# Designing a minibinder against 5-dehydro-2-deoxygluconokinase

The target was 5-dehydro-2-deoxygluconokinase from Thalassoglobus neptunius.

Target sequence: MSLRAAKEVKAHGGLVAIDTGSPKPGVEEILKLADIVNAPRKFAEQFLGESDIKKASRAIAEYGPKTVCVTDGENGAAMFAKGKTRFEPATTPPQVVDTNGAGDCFSGALIHGVLQKWSAERILRFCTVSAGIKCSRLGNDEALPSSEEIEQAISSGN

Starting binder sequence: RRRRPFGIVLAIDRRRDDPDRIRLRAIAFDEDGNVLYDYDREASIDVPVAAIAALLRAARRFR

Predicted structure:
Amino acid sequence: MSLRAAKEVKAHGGLVAIDTGSPKPGVEEILKLADIVNAPRKFAEQFLGESDIKKASRAIAEYGPKTVCVTDGENGAAMFAKGKTRFEPATTPPQVVDTNGAGDCFSGALIHGVLQKWSAERILRFCTVSAGIKCSRLGNDEALPSSEEIEQAISSGN
Amino acid sequence: RRRRPFGIVLAIDRRRDDPDRIRLRAIAFDEDGNVLYDYDREASIDVPVAAIAALLRAARRFR
Repeated sequence: MSLRAAKEVKAHGGLVAIDTGSPKPGVEEILKLADIVNAPRKFAEQFLGESDIKKASRAIAEYGPKTVCVTDGENGAAMFAKGKTRFEPATTPPQVVDTNGAGDCFSGALIHGVLQKWSAERILRFCTVSAGIKCSRLGNDEALPSSEEIEQAISSGN
Repeated sequence: RRRRPFGIVLAIDRRRDDPDRIRLRAIAFDEDGNVLYDYDREASIDVPVAAIAALLRAARRFR
């Protein structure tokens, strides 16, 4: 039942993006339906027995999704897309205030970049900067960076 | 109160009659497959990062 909406979207040529938590029975079927996956390293460890985020992103992509990120907090993130694995170090702000929601910012930037049809390199950088900006801010939705703020940070080398 | 593992599926469907519009659906579910949160809205294909992130935060925190 929980996969019906994803199957309908795929049948109509839409996109399915998955932000994983802990692996559960049946996660393989969800991965097979996904076009875009963002997973924390802990998911890769629990699901694959793999702590190398570059290897994990490639392994998850074997299930079908064409764009896979595996994140590792302050250690950065890996992305597998178009047969190539990329790594980007974390964008660490001068002051880390609140890491709550950094993963959601990463996923939001990832999905936005795929919708805009950016290169994998541009998407991954955009993701790490988005998460870093959120980490510098306390709070909930008003603390989420705008696309303009993210682009400005990238342009200034921050 | 007890935390339960859950997953979030974000489904993105393009409209045939307007290619600049999308249907954005976020579904949070528990380990048994019960739907805990189901957001379903139209949006621009240029949907901002903050809007997607807020949706994911809402779906993750819904109980």

All structures and changes in binding described here were computational predictions, not experimental observations.

## The binder's helix

The first mutant, Val49 to Ala in the binder's helix, was predicted to be strongly stabilizing for binding. Valine had pressed against target Gly108, Ala109, His112, Phe126 and Ile150, whereas alanine touched only His112 and Phe126. A large gain from a smaller side chain suggested that valine had crowded the site. This mutant became the parent sequence.

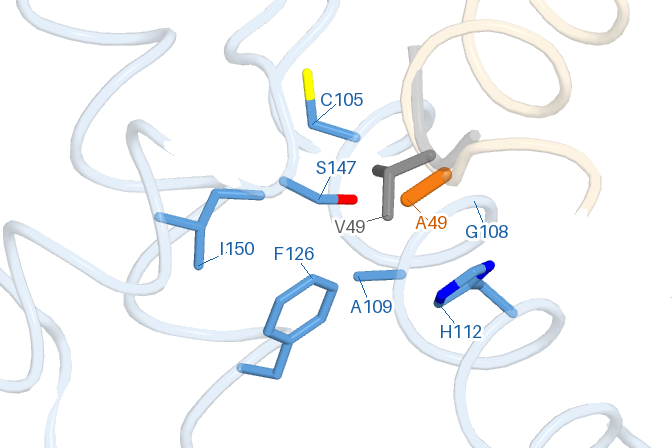
Val49 to Ala near target Gly108, His112 and Phe126, with the old side chain gray, the new one orange and target residues blue. These views use one predicted model apiece and draw its polar contacts as dashes; the text goes by what most predictions agree on, which may be fewer bonds.

For Ile52 to Leu, the model indicated essentially unaltered binding. Both isomers lay against target Gly108, Ile111 and His112, so this patch seemed to accept either shape. The parent sequence was kept.

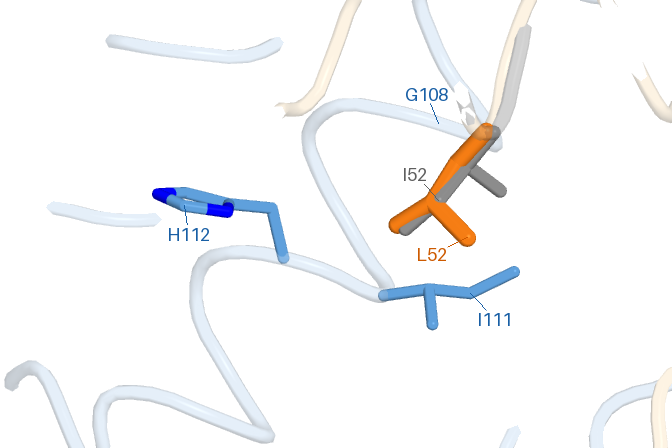
Ile52 to Leu beside target Gly108, Ile111 and His112.

Ala49 to Val with Arg57 to Phe appeared, in the prediction, to impair binding severely. Valine returned to its earlier, probably cramped, surroundings. Phenylalanine rested against target Asn100, Gly101, Asp104 and Asn140, but lacked arginine's salt bridge to target Asp141 and hydrogen bond to the Gly139 backbone. Restoring valine might alone have explained the loss, so the cost of phenylalanine remained unclear. Neither was retained.

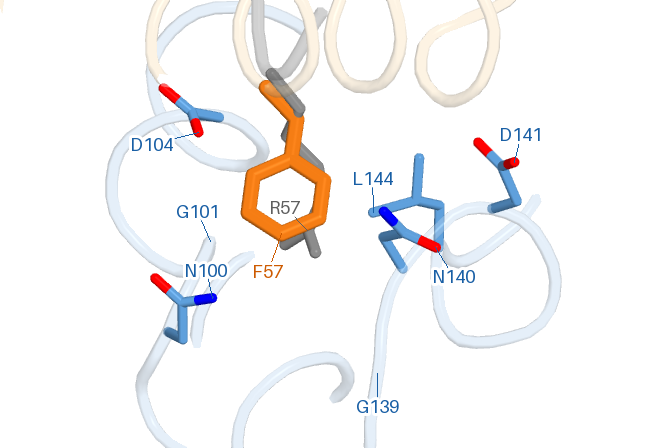
Arg57 to Phe among target Asn100, Asp104, Asn140 and Asp141.

## The first strand and the helix face near target Asp104

Following Ala11 to Leu and Arg14 to Pro, predicted affinity increased relative to the parent sequence. Both lay in the binder's first strand, which paired with a target strand through backbone hydrogen bonds. Alanine had reached only target Val9, while leucine also met Ala5, Ala6 and Val16, plausibly burying more nonpolar surface. Proline exchanged arginine's hydrogen bond to the target Gly13 backbone for close contact with Gly13 and Gly14. Both substitutions were carried forward, their separate contributions unknown.

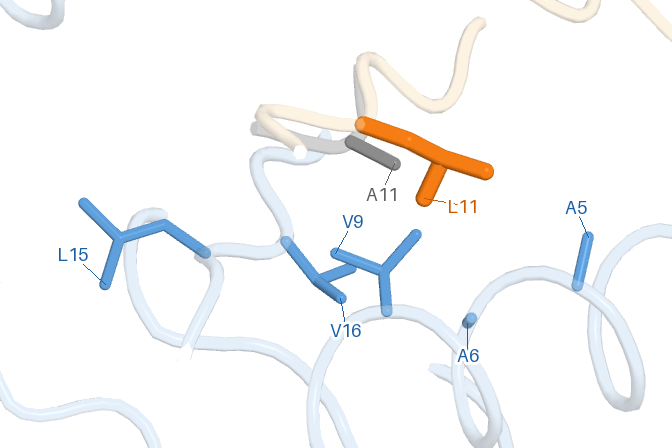
Ala11 to Leu beside target Ala5, Ala6, Val9 and Val16.

Leu56 to Lys, in the helix, was expected to weaken binding greatly. Lysine preserved leucine's contacts with target Asp104 and Ser107 and added a salt bridge to Asp19. The ion pair probably could not repay the cost of removing water from a charged group and losing leucine's nonpolar bulk. Leucine stayed.

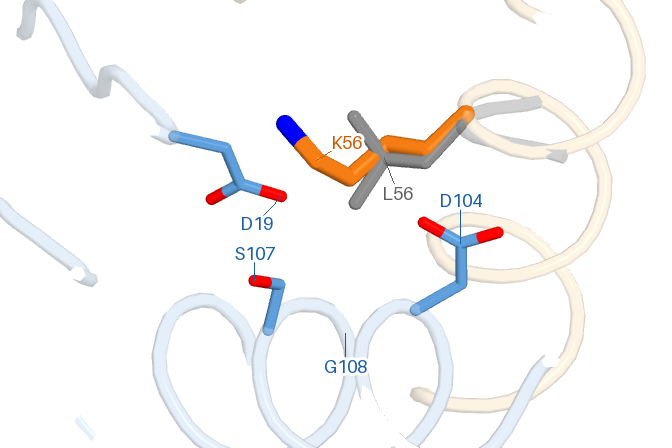
Leu56 to Lys near target Asp19, Asp104 and Ser107.

The mutant combining Ile8 to Arg with Leu56 to Val was predicted to be strongly destabilizing for binding. Arginine maintained the strand's backbone pairing with target Asp19 and leaned against that residue, while the shorter valine still touched target Asp104 and Ser107. Elsewhere, binder Arg60 lost its salt bridge to target Asp19, and binder Phe6 its backbone bond to target Gly21. Either substitution could have been responsible, and both were discarded.

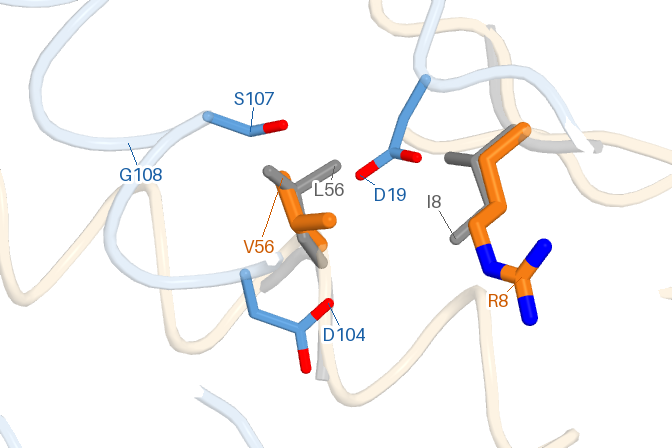
Ile8 to Arg and Leu56 to Val, with target Asp19, Asp104 and Ser107.

For Phe6 to Asp with Arg61 to His, the model indicated improved binding. On the first strand, phenylalanine had lain over the target loop from Ser22 to Lys24. Aspartate hydrogen-bonded to the side chain and backbone of Ser22 and formed a salt bridge with Lys24, chemistry well suited to that polar loop. In the helix, arginine had only grazed target Asp141, and histidine found no lasting partner. The contacts pointed to aspartate as the likelier contributor, although it was not tested alone. Both entered the parent sequence.

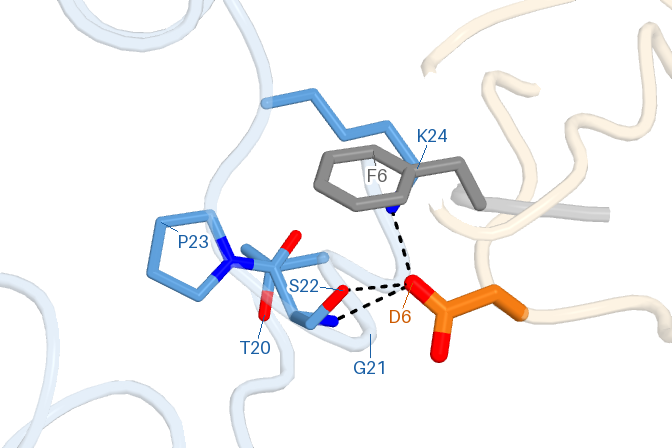
Phe6 to Asp at the target loop containing Gly21, Ser22 and Lys24.

Leu10 to Ala with Arg60 to Lys appeared to have little effect on predicted binding. Alanine kept the backbone bond to target Ala17 but lost leucine's contact with target Ile111, which binder Ile12 now touched. In the helix, lysine paired with target Asp104 alone, where arginine had also bridged to Asp19. These losses were either minor or offset elsewhere, and the parent sequence was unchanged.

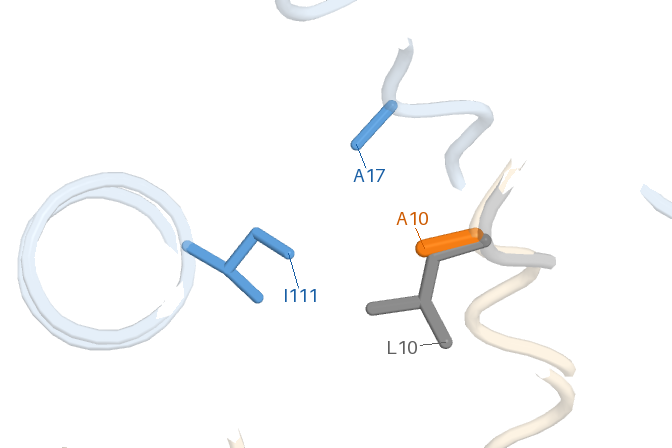
Leu10 to Ala beside target Ala17 and Ile111.

With Val9 to Pro and Ile45 to Thr, computed affinity decreased. The binder's valine had rested on target Ile18, which proline only brushed. Proline also lacks an amide hydrogen and restricts the backbone, so it may have distorted the middle of the strand. Threonine, in a binder loop, preserved the backbone hydrogen bond to target Gln116. The pair was dropped without either being isolated as the cause.

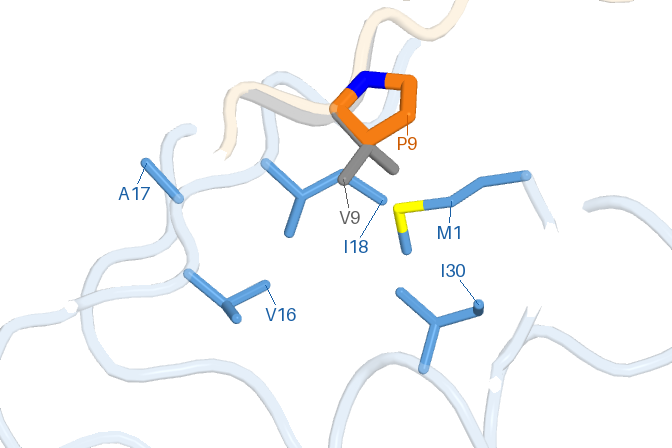
Binder Val9 to Pro near target Val16, Ala17 and Ile18.

## The surface around target Gly108 and Ile111

Ala49 to Thr was expected to weaken binding. Threonine retained the contacts with target His112 and Phe126, reached Ser147, and hydrogen-bonded to the backbone of Gly108 and Ala109. Like valine, however, it branches at the beta carbon, and its bulk probably outweighed those new bonds in a tight site. Alanine was kept.

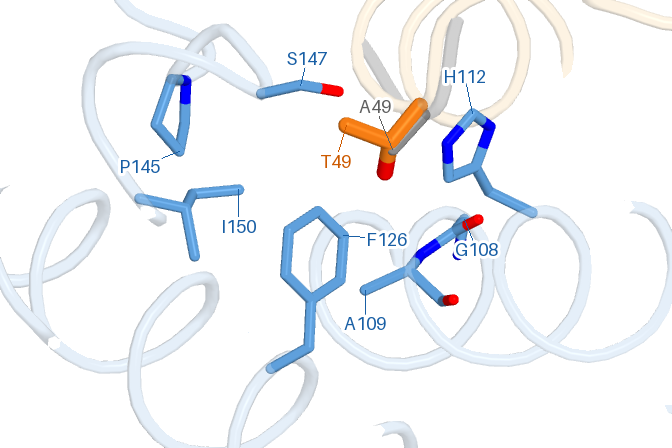
Ala49 to Thr among target Gly108, Ala109, His112 and Phe126.

Ile8 to Trp with Arg60 to Tyr was predicted to be roughly neutral for binding. Tryptophan kept the backbone pairing and spread across target Ala17, Ile18, Asp19, Ser107 and Ile111. Tyrosine gave up arginine's salt bridges to target Asp19 and Asp104, and scarcely reached the latter. A gain in buried surface may have cancelled an electrostatic loss. Neither substitution was adopted.

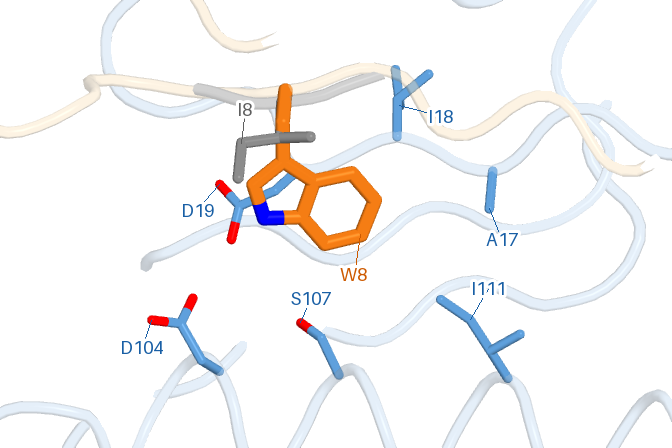
Ile8 to Trp near target Ala17, Asp19, Ser107 and Ile111.

For Ala53 to Ile with His61 to Asn, the model indicated improved binding. Alanine had made only glancing contact with the target, whereas isoleucine settled against target Cys105, Gly108 and Leu144. Neither residue at binder position 61 engaged the target consistently. Filling a largely nonpolar hollow was therefore the likelier explanation, though unproven, and it suggested room here that was lacking one helical turn away at position 49. This mutant became the parent sequence.

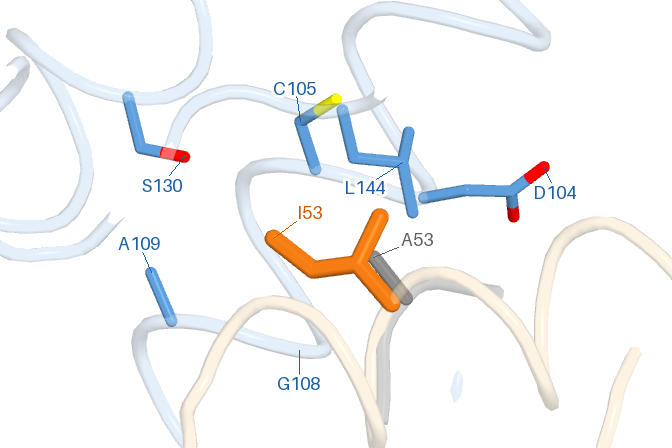
Ala53 to Ile beside target Cys105, Gly108 and Leu144.

## The helix near target Asp104 and Asp141

Asn34 to Arg with Arg57 to Tyr appeared, in the prediction, to impair binding. Binder position 34, in a loop, had no persistent target partner before or after. In this parent sequence, Arg57 formed a salt bridge with target Asp104. Tyrosine lost it, instead lying against target Gly101, Asn140, Asp141 and Leu144 and hydrogen-bonding to Asn140. A neutral ring may have suited this acidic area less well. The mutant was set aside.

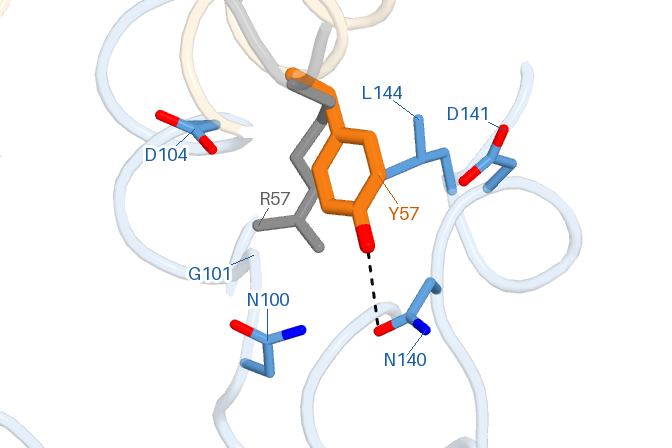
Arg57 to Tyr among target Gly101, Asp104, Asn140 and Asp141.

When Ile52 to Leu accompanied Arg57 to Tyr, predicted affinity decreased. Leucine reproduced isoleucine's contacts, while tyrosine hydrogen-bonded to target Asn100 and again lacked the salt bridge. Because leucine alone had been neutral in an earlier parent sequence, tyrosine was the probable cause. Neither was kept.

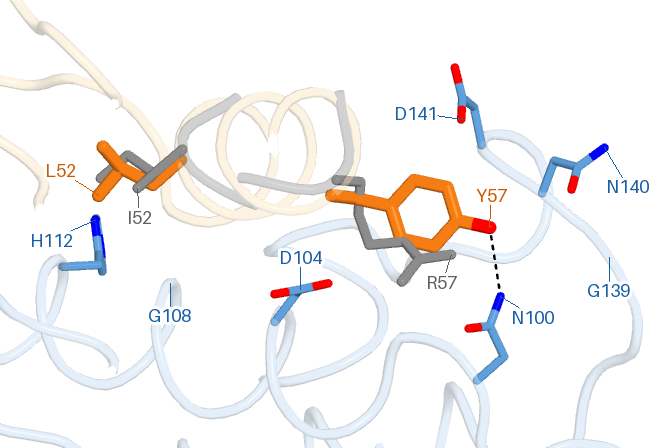
Arg57 to Tyr and Ile52 to Leu, with target Asn100, Asp104, Gly108 and His112.

Phe29 to Leu with Arg57 to Tyr was expected to weaken binding. On the binder's second strand, leucine touched target Lys24 as phenylalanine had. Tyrosine again traded the ion pair with target Asp104 for a hydrogen bond to Asn100, and binder Val9 lost contact with target Ile18. The parent sequence stood.

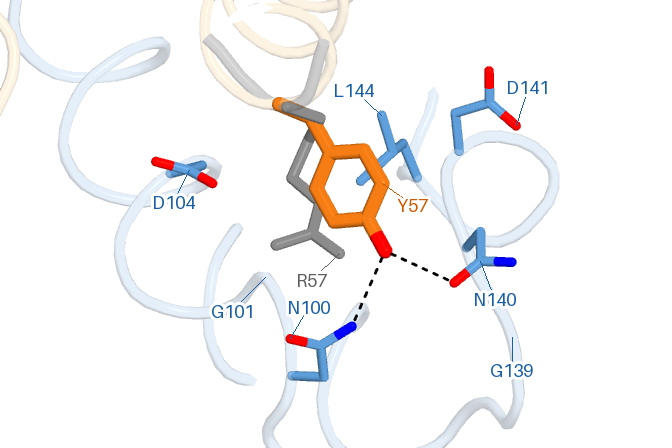
Arg57 to Tyr near target Asn100, Asp104 and Asp141.

The mutant pairing Ala50 to Ser with Arg57 to Tyr was predicted to be destabilizing for binding. In the helix, alanine had skimmed target Leu144 and Pro145, while serine met Ser146. Tyrosine made the same contacts as before, and the extra contact from serine evidently did not rescue the mutant, which was not retained.

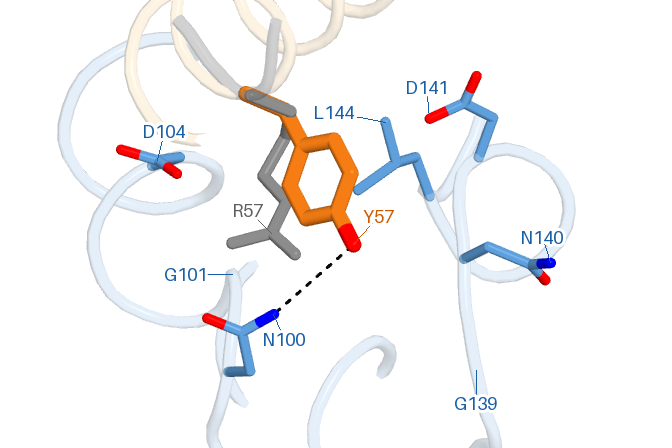
Arg57 to Tyr beside target Gly101, Asn140 and Leu144.

For Arg57 to Tyr with Ala58 to Arg, the model indicated impaired binding. Alanine had stood clear of the target, and the new arginine formed a salt bridge with target Asp141, but the link from position 57 to target Asp104 was still missing. Tyrosine had fared worse with every partner substitution, suggesting that the charge mattered at that particular position. Both substitutions were dropped.

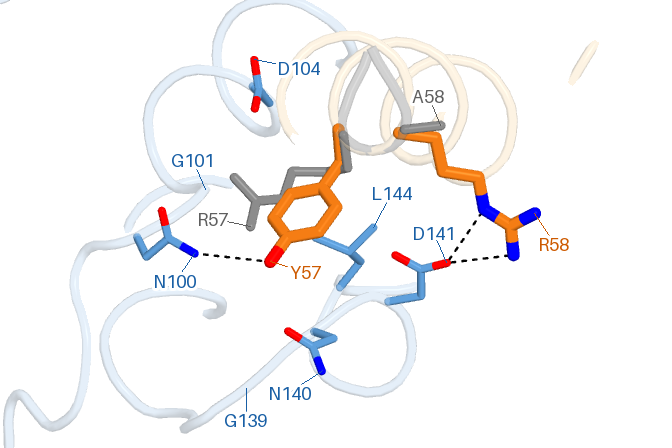
Arg57 to Tyr and Ala58 to Arg, with target Asn100, Asp104 and Asp141.

Asp30 to Tyr with Leu56 to Asn appeared to impair predicted binding severely. In a binder loop, residue 30 only skirted target Lys24 in either form. Asparagine lost leucine's contact with target Ser107 and hardly reached Asp104. Although not isolated, it fitted the pattern of lysine and valine, suggesting that position 56 needed both leucine's reach and its nonpolar character. The parent sequence was retained.

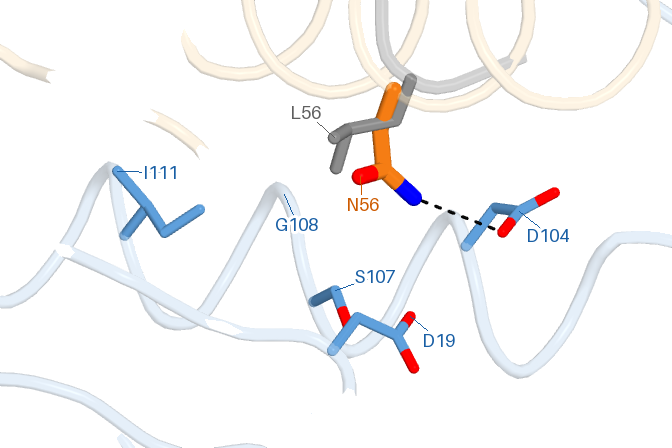
Leu56 to Asn near target Asp19, Asp104 and Ser107.

## The assembled interface

The best design was the mutant that introduced Ile53 and Asn61. Relative to the start, it carried Phe6 to Asp, Ala11 to Leu, Arg14 to Pro, Val49 to Ala, Ala53 to Ile and Arg61 to Asn. Its predicted binding was far better, and its interface was modelled with confidence.

Final binder sequence: RRRRPDGIVLLIDPRRDDPDRIRLRAIAFDEDGNVLYDYDREASIDVPAAAIIALLRAARNFR

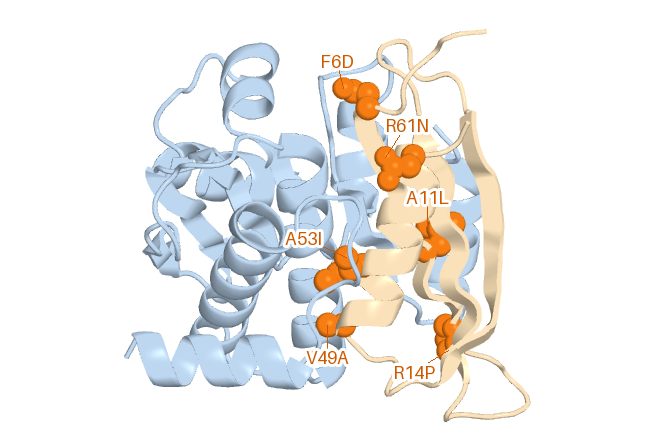
The final complex, with the target pale blue, the binder pale orange and side chains differing from the start as orange spheres.

The predictions favored a binder strand whose residues 8, 10 and 12 paired with the backbone of target Asp19, Ala17 and Leu15. Along it, they favored aspartate at position 6 facing target Ser22 and Lys24, leucine at 11 against target Ala5, Ala6, Val9 and Val16, and proline at 14, although each arrived with another substitution.

On the binder's helix, they favored a small residue at 49 against target His112 and Phe126, isoleucine or leucine at 52, a larger nonpolar residue at 53 against target Cys105 and Leu144, leucine at 56, and arginine at 57 facing target Asp104. Arg60 bridged target Asp19 and Asp104 but was replaceable in the pairs tested.

The clearest things to avoid were beta-branched residues at 49 and lysine at 56. On evidence from combined substitutions, the predictions also disfavored shorter side chains at 56, aromatic rings at 57 and proline at 9. Added hydrogen bonds or salt bridges did not guarantee better predicted binding when the side chain seemed ill suited to its site.